The target is the bacterial flagellar protein FliS.

Target sequence: MQNTATYRTNKLNTYLANEILNSSPEKLLIKVFDYAIVSSQKHDIVKTNEAIQQLINALRFDNEEMSAISTGLLRLYQFCQDQMRKRNYDVVKEILVQLRETWINVFRQVNSNGL

Starting nanobody, numbered sequentially along the chain: QVQLVESGGGSVQAGGSLRLSCAASGNTSRIQSMGWFRQAPGKEREGVAALIRISGTTYYADSVKGRFTVSLDNAKNTVYLQMNSLKPEDTALYYCAALESPLSILSLPLSLIDYWGQGTQVTVSA

Computed backbone of the complex, before any changes:
Amino acid sequence: MQNTATYRTNKLNTYLANEILNSSPEKLLIKVFDYAIVSSQKHDIVKTNEAIQQLINALRFDNEEMSAISTGLLRLYQFCQDQMRKRNYDVVKEILVQLRETWINVFRQVNSNGL
Amino acid sequence: QVQLVESGGGSVQAGGSLRLSCAASGNTSRIQSMGWFRQAPGKEREGVAALIRISGTTYYADSVKGRFTVSLDNAKNTVYLQMNSLKPEDTALYYCAALESPLSILSLPLSLIDYWGQGTQVTVSA
């Protein structure tokens, strides 16, 4: 009984732990986006907002440039969580899809420069 | 706060070209995406072009692809819209827009746009 309840409440965390063992940080970030997008399509407010909370928790504020980006992202993520609570699922899905694409393009550039 | 000031609007014959400029001032480090909207008389404001600063990726409305080019001068904090092969249906009030988030503004609700300019008129005569 305890294990079953813990398993259900930790489903997102179990998914992320498995991906950490097998993935780079960039790949892990994309997986969190994918989980949030699928959950938003299913109209699952709780799962979507938990995944978005993981995106919020991953924000970095190490320097001025990073803080500027992360401040804008924080406002956007909190907007998405609020829109999910208002059942405005389509706008959240679109935002998450576009952010995922932005990060893919950024990672593509970093890998090219690292050659 | 960020302020956006557009310039470069005017009248031109169909087939002509114009270049719009949008100078950003204030806390410009907050800007992660810039772009252009337009509003023709009696129509809703629509997205035209967008540029994401961190990736350099550009997005265009289907109606302007191949004719319009958005670009950014980071040193001047100025985004440009080069408009070629202009058509009478391009006649509109053109607005500069900016986001503090690194995503395309073309498919987002207008309420997500953090900053708006006052607009510059483009008129294309037949």

All structures and binding effects described here are computed predictions, not measurements.

## Mutant 1: position 30

Changing binder arginine 30 to asparagine makes predicted binding weaker. Arg30, in CDR1, lies near the target's Arg75, so removing its positive charge might be expected to relieve repulsion. However, the mutant cannot be placed reliably on the target, and the contacts do not explain the loss.

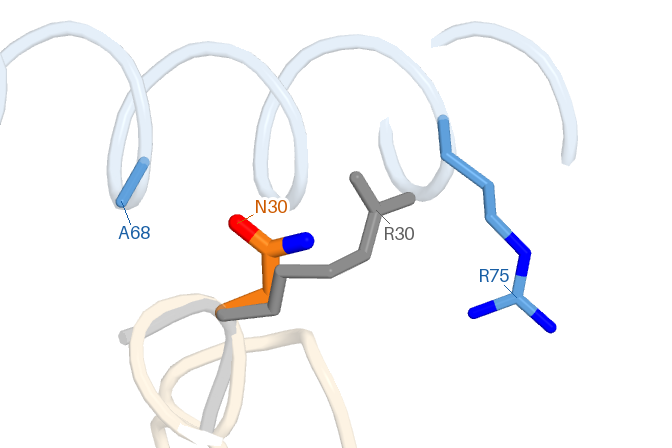
Arginine 30 to asparagine near target Ala68 and Arg75, with the old side chain gray, the new one orange and target residues blue. In every panel, a dashed line is a polar contact in that particular model; the text counts only contacts that most of the models share.

## Mutant 2: position 107

The serine 107 to arginine mutant is predicted to bind much more tightly than the running best. In CDR3, Ser107 makes a hydrogen bond to the target's Gln98. Arginine packs against Gln98, forms a backbone hydrogen bond with it, and reaches target Glu94 and Glu101 to make salt bridges. Binder Leu103 also gains contact with target Ile95. A long, positive side chain appears to suit this acidic stretch of helix, and the change is carried forward.

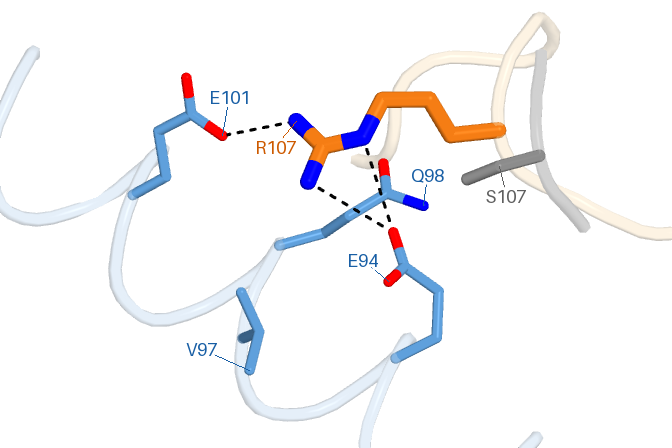
Serine 107 to arginine, with target Glu94, Val97, Gln98 and Glu101.

## Mutant 3: positions 32 and 112

In this model, changing glutamine 32 to asparagine and leucine 112 to phenylalanine leaves the binder much worse at binding. Gln32 in CDR1 rests against the target's Ile69, and Leu112 in CDR3 against its Phe79. The mutant has no dependable binding pose. Asparagine may be too short, or phenylalanine too bulky, but the two effects cannot be separated.

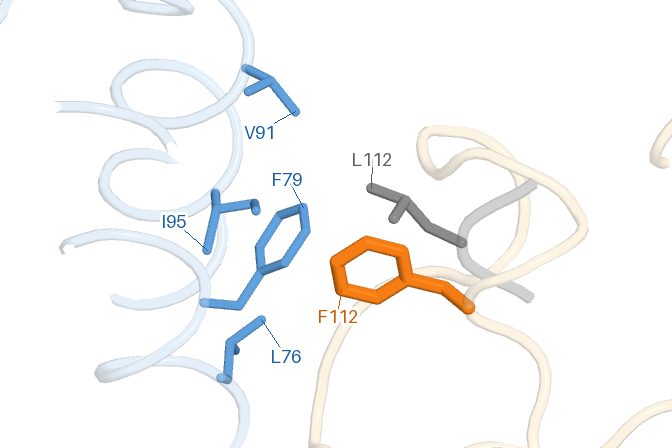
Leucine 112 to phenylalanine, with target Leu76, Phe79, Val91 and Ile95.

## Mutant 4: positions 57, 100, 103 and 107

Changing threonine 57 to tyrosine, glutamate 100 to tyrosine, leucine 103 to glutamine and arginine 107 to valine gives a mutant predicted to perform far worse than the running best. Thr57, in CDR2, hydrogen-bonds to target Asn105. In CDR3, Glu100 pairs with target Arg75, Arg107 pairs with the two glutamates, and Leu103 nestles among target Leu76, Ile95, Gln98 and Leu99. No convincing complex emerges. Removing both charges while making a hydrophobic contact polar plausibly costs too much, though no one change can be blamed.

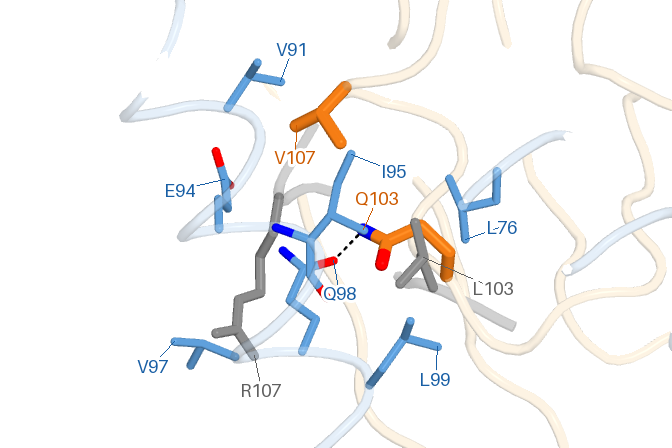
Leucine 103 to glutamine and arginine 107 to valine, with target Leu76, Val91, Glu94, Ile95, Val97, Gln98 and Leu99.

## Mutant 5: positions 57 and 102

Changing threonine 57 to alanine and proline 102 to valine makes predicted binding far weaker. Alanine lacks the hydroxyl that bonds to target Asn105. Pro102, in CDR3, packs against target Leu73, Leu99 and Thr102 and makes a backbone hydrogen bond to that threonine. Valine is also nonpolar, but lacks the ring that restrains the backbone. The mutant's placement is uncertain, and this comparison alone cannot apportion the loss.

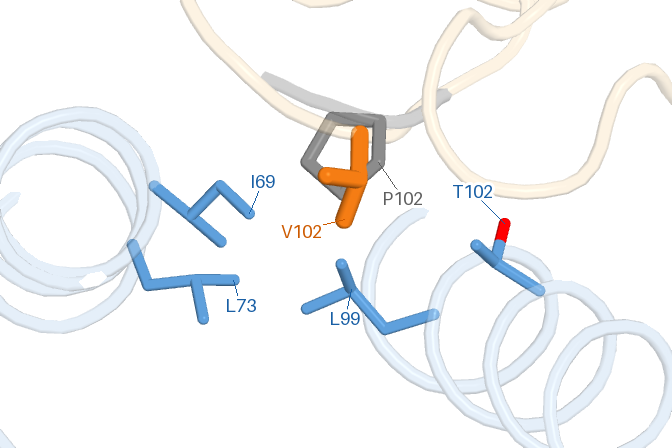
Proline 102 to valine, with target Ile69, Leu73, Leu99 and Thr102.

## Mutant 6: positions 54 and 107

The mutant with isoleucine 54 to tyrosine and arginine 107 to asparagine is predicted to bind far less tightly than the running best. Ile54, in CDR2, fits against the target's Trp103 and Val106, where tyrosine may be too large. Neutral Asn107 cannot keep the salt bridges to target Glu94 and Glu101. Either could explain why no reliable pose is found.

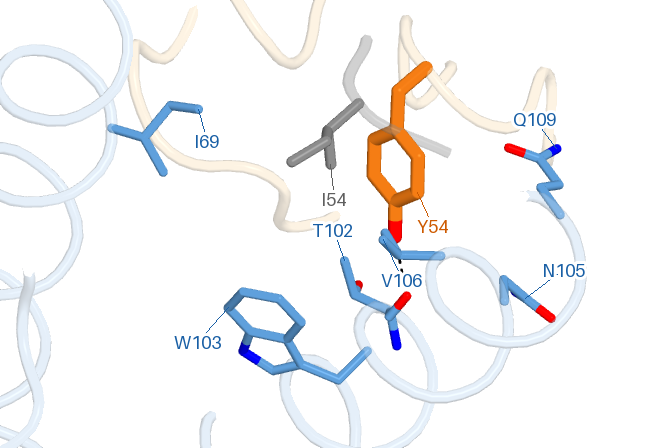
Isoleucine 54 to tyrosine, with target Ile69, Thr102, Trp103, Asn105, Val106 and Gln109.

## Mutant 7: position 57

In this model, threonine 57 to asparagine appears to leave the binder worse at binding. The new side chain still lies against the target's Asn105, but no longer hydrogen-bonds to it. One polar residue need not reproduce another's geometry, although these contacts do not establish that the missing bond causes the decline.

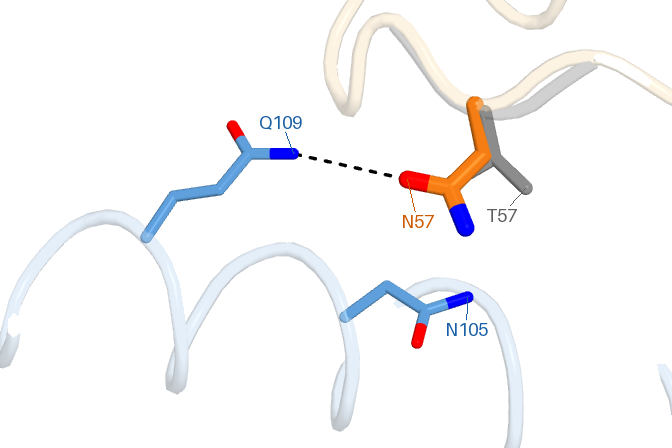
Threonine 57 to asparagine, with target Asn105 and Gln109.

## Mutant 8: positions 29 and 103

With serine 29 changed to arginine and leucine 103 to isoleucine, the mutant is predicted to perform better than the running best. Ser29, in CDR1, only grazes target Ala68. Arginine lies along target Glu64 and Ala68 and forms salt bridges with Glu64 and Glu65. Ile103 keeps target Gln98 and Leu99 but loses Leu76 and Ile95, while binder Arg107 trades its backbone bond to Gln98 for packing against Glu94. The added CDR1 contacts may contribute, but neither change is tested alone. Both are carried forward.

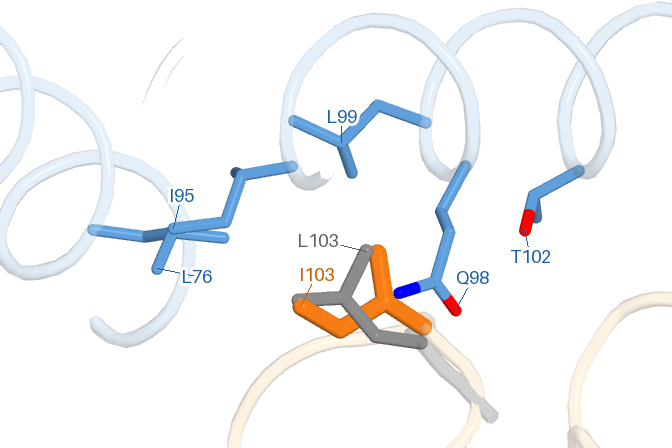
Leucine 103 to isoleucine, with target Leu76, Ile95, Gln98, Leu99 and Thr102.

## Mutant 9: positions 29 and 32

Changing arginine 29 to isoleucine and glutamine 32 to tryptophan makes predicted binding much weaker. Ile29 still touches target Glu64 and Ala68, but forms no salt bridges. Trp32 keeps the contact with target Ile69 and also reaches Leu16. Added hydrophobic contact thus does not guarantee a better design. The lost charge, the bulky ring or both could be responsible.

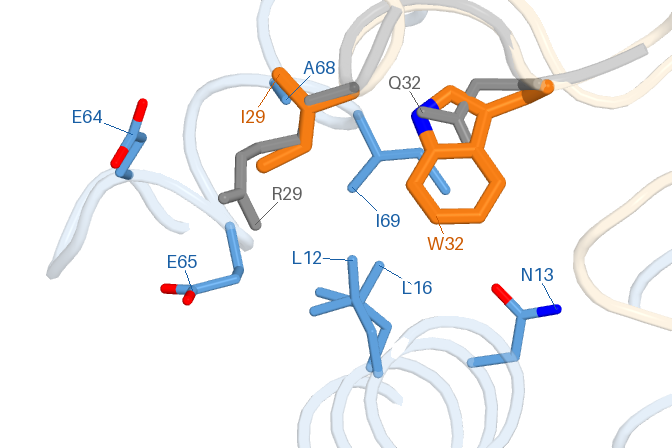
Arginine 29 to isoleucine and glutamine 32 to tryptophan, with the old binder laid onto the new pose beside target Leu12, Asn13, Leu16, Glu64, Glu65, Ala68 and Ile69.

## Mutant 10: positions 59 and 101

The mutant with tyrosine 59 to arginine and serine 101 to aspartate is predicted to bind less tightly than the running best. In CDR2, Tyr59 packs against and hydrogen-bonds to target Glu101, and arginine replaces these contacts with a salt bridge. In CDR3, Ser101 bonds to the backbone of target Gly72, whereas aspartate bonds to that of Leu73 and presses against Gly72 and Leu76. Putting a charge in this largely nonpolar spot may be costly, as may losing the tyrosine ring.

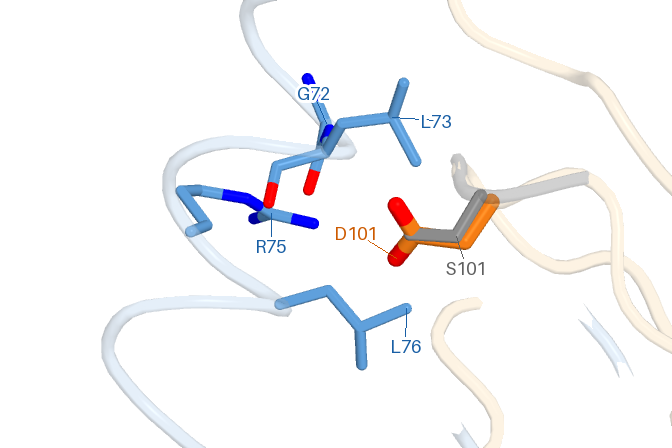
Serine 101 to aspartate, with target Gly72, Leu73, Arg75 and Leu76.

## Mutant 11: positions 54 and 101 to 103

In this model, isoleucine 54 to asparagine, serine 101 to phenylalanine, proline 102 to isoleucine and isoleucine 103 to valine together leave the binder far worse at binding. Position 54 becomes polar beside target Trp103 and Val106, and a large ring is introduced opposite target Gly72. The loop also loses its proline by target Leu73 and some bulk by Leu99. With no trustworthy pose, the individual effects remain unknown.

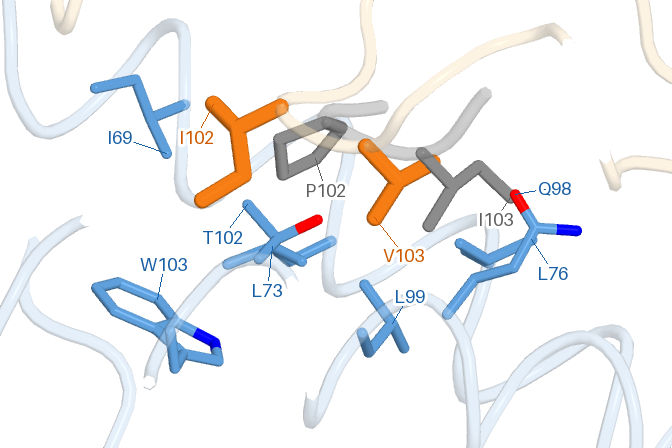
Proline 102 to isoleucine and isoleucine 103 to valine, with target Ile69, Leu73, Leu76, Gln98, Leu99, Thr102 and Trp103.

## Mutant 12: positions 29, 101, 104 and 113

Changing arginine 29 to phenylalanine, serine 101 to alanine, serine 104 to asparagine and isoleucine 113 to leucine gives a mutant predicted to outperform the running best. Phe29 keeps only target Ala68, giving up the salt bridges. Ala101 exchanges a hydrogen bond for packing against target Gly72 and Leu76. Also in CDR3, position 104 loses its backbone bond to target Gln98, and position 113 makes no lasting contact before or after.

Elsewhere, binder Ile52 and Ile54 gain contacts with target Thr102 and Ile69, respectively. Binder Pro102 loses target Leu99, and Arg30 no longer sits close to target Arg75. Better nonpolar fit and less repulsion may outweigh the lost polar bonds, but the credit belongs to the set. All four changes are carried forward.

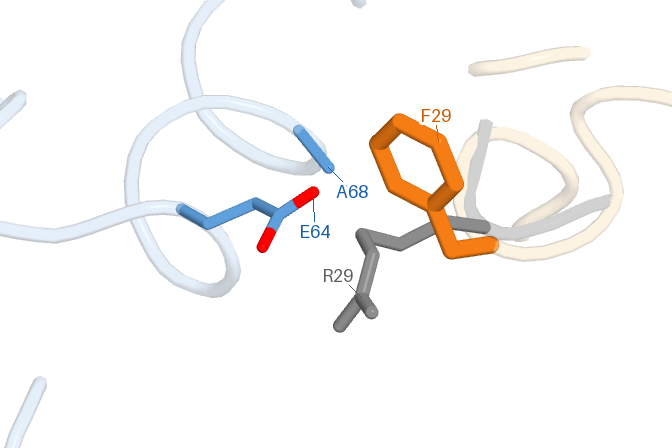
Arginine 29 to phenylalanine, with the old binder laid onto the new pose beside target Glu64 and Ala68.

## Mutant 13: positions 53, 100, 109 and 112

Changing arginine 53 to aspartate, glutamate 100 to isoleucine, proline 109 to leucine and leucine 112 to isoleucine makes predicted binding far weaker. Arg53, in CDR2, has no stable target contact. In CDR3, Glu100 pairs with target Arg75, Pro109 rests on Val91, and Leu112 on Phe79. The mutant's pose is unresolved. Losing the salt bridge or reshaping the loop could each matter.

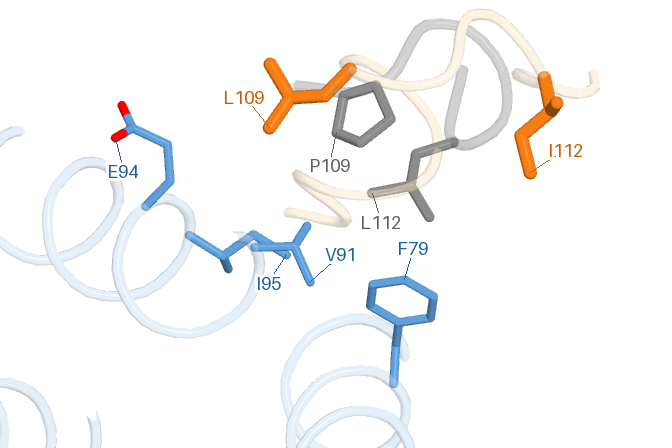
Proline 109 to leucine and leucine 112 to isoleucine, with the mutant laid onto the earlier design's pose beside target Phe79, Val91, Glu94 and Ile95.

## Mutant 14: position 57

The threonine 57 to alanine mutant is predicted to bind about as tightly as the running best, which stays unchanged. Alanine loses the hydrogen bond and scarcely reaches target Asn105, so that bond appears dispensable. This suggests that asparagine's earlier penalty arose from its own fit, and that proline 102 to valine drove the loss in mutant 5, although both were tested in an earlier design.

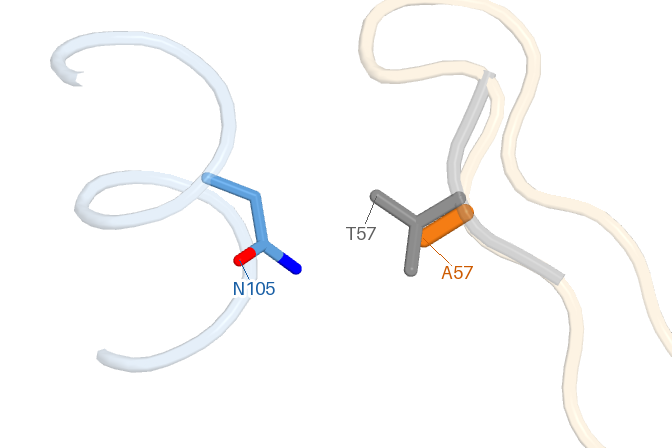
Threonine 57 to alanine, with target Asn105.

## Mutant 15: position 52

In this model, isoleucine 52 to leucine leaves the binder much worse at binding. Both side chains pack against target Thr102 from CDR2, so the contacts do not explain the difference. Isoleucine branches closer to the backbone, which may matter for local packing or loop shape.

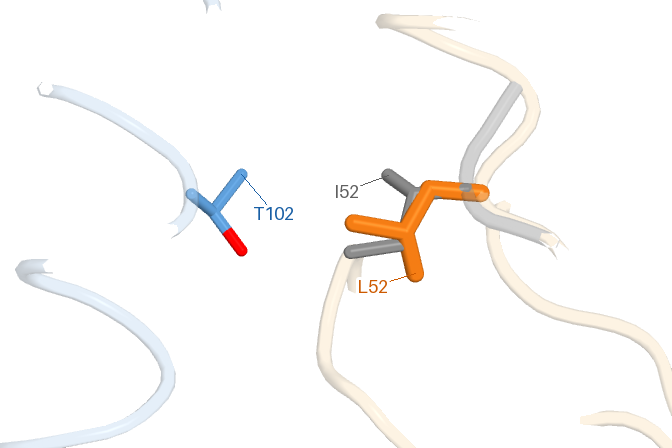
Isoleucine 52 to leucine, with target Thr102.

## What the predictions favor

The best design overall is mutant 12, which has a confidently modelled interface and is predicted to bind far better than the starting nanobody. It carries the new residues Phe29, Ala101, Ile103, Asn104, Arg107 and Leu113.

Final sequence: QVQLVESGGGSVQAGGSLRLSCAASGNTFRIQSMGWFRQAPGKEREGVAALIRISGTTYYADSVKGRFTVSLDNAKNTVYLQMNSLKPEDTALYYCAALEAPINILRLPLSLLDYWGQGTQVTVSA

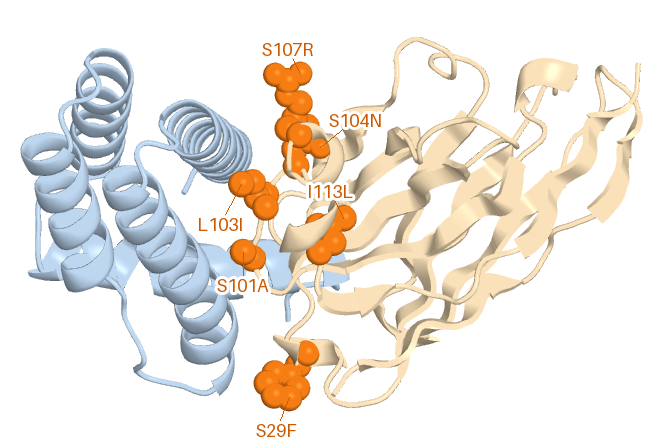
The final complex, with the target pale blue, the binder pale orange and side chains that differ from the start as orange spheres.

The predictions favor a compact, nonpolar CDR3 against the target's helices. Binder Ala101 meets target Gly72 and Leu76, Pro102 meets Leu73, and Ile103 meets Gln98 and Leu99 and again reaches Leu76 and Ile95. Binder Pro109 and Leu112 cover target Val91 and Phe79. Complementary charges flank this core, with binder Glu100 and Asp114 pairing with target Arg75, and binder Arg107 with target Glu94. Arginine at 107 is the only gain traced to a single change.

In CDR2, the predictions favor isoleucine at 52 against target Thr102, and retain Ile54 against Ile69, Trp103 and Val106. Binder Tyr59 lies against target Glu101, and Ser55 makes a backbone hydrogen bond to Gln109. Position 57 accepts threonine or alanine. In CDR1, Gln32 stays against target Ile69, while position 29 appears in improved designs as either arginine or phenylalanine.

The single changes to avoid are leucine at 52 and asparagine at 30 or 57. Replacing Gln32, Ile54, Glu100, either CDR3 proline, Arg107 or Leu112, or putting charge or bulk at 101, also accompanies weaker predicted binding, though that evidence comes only from combined changes.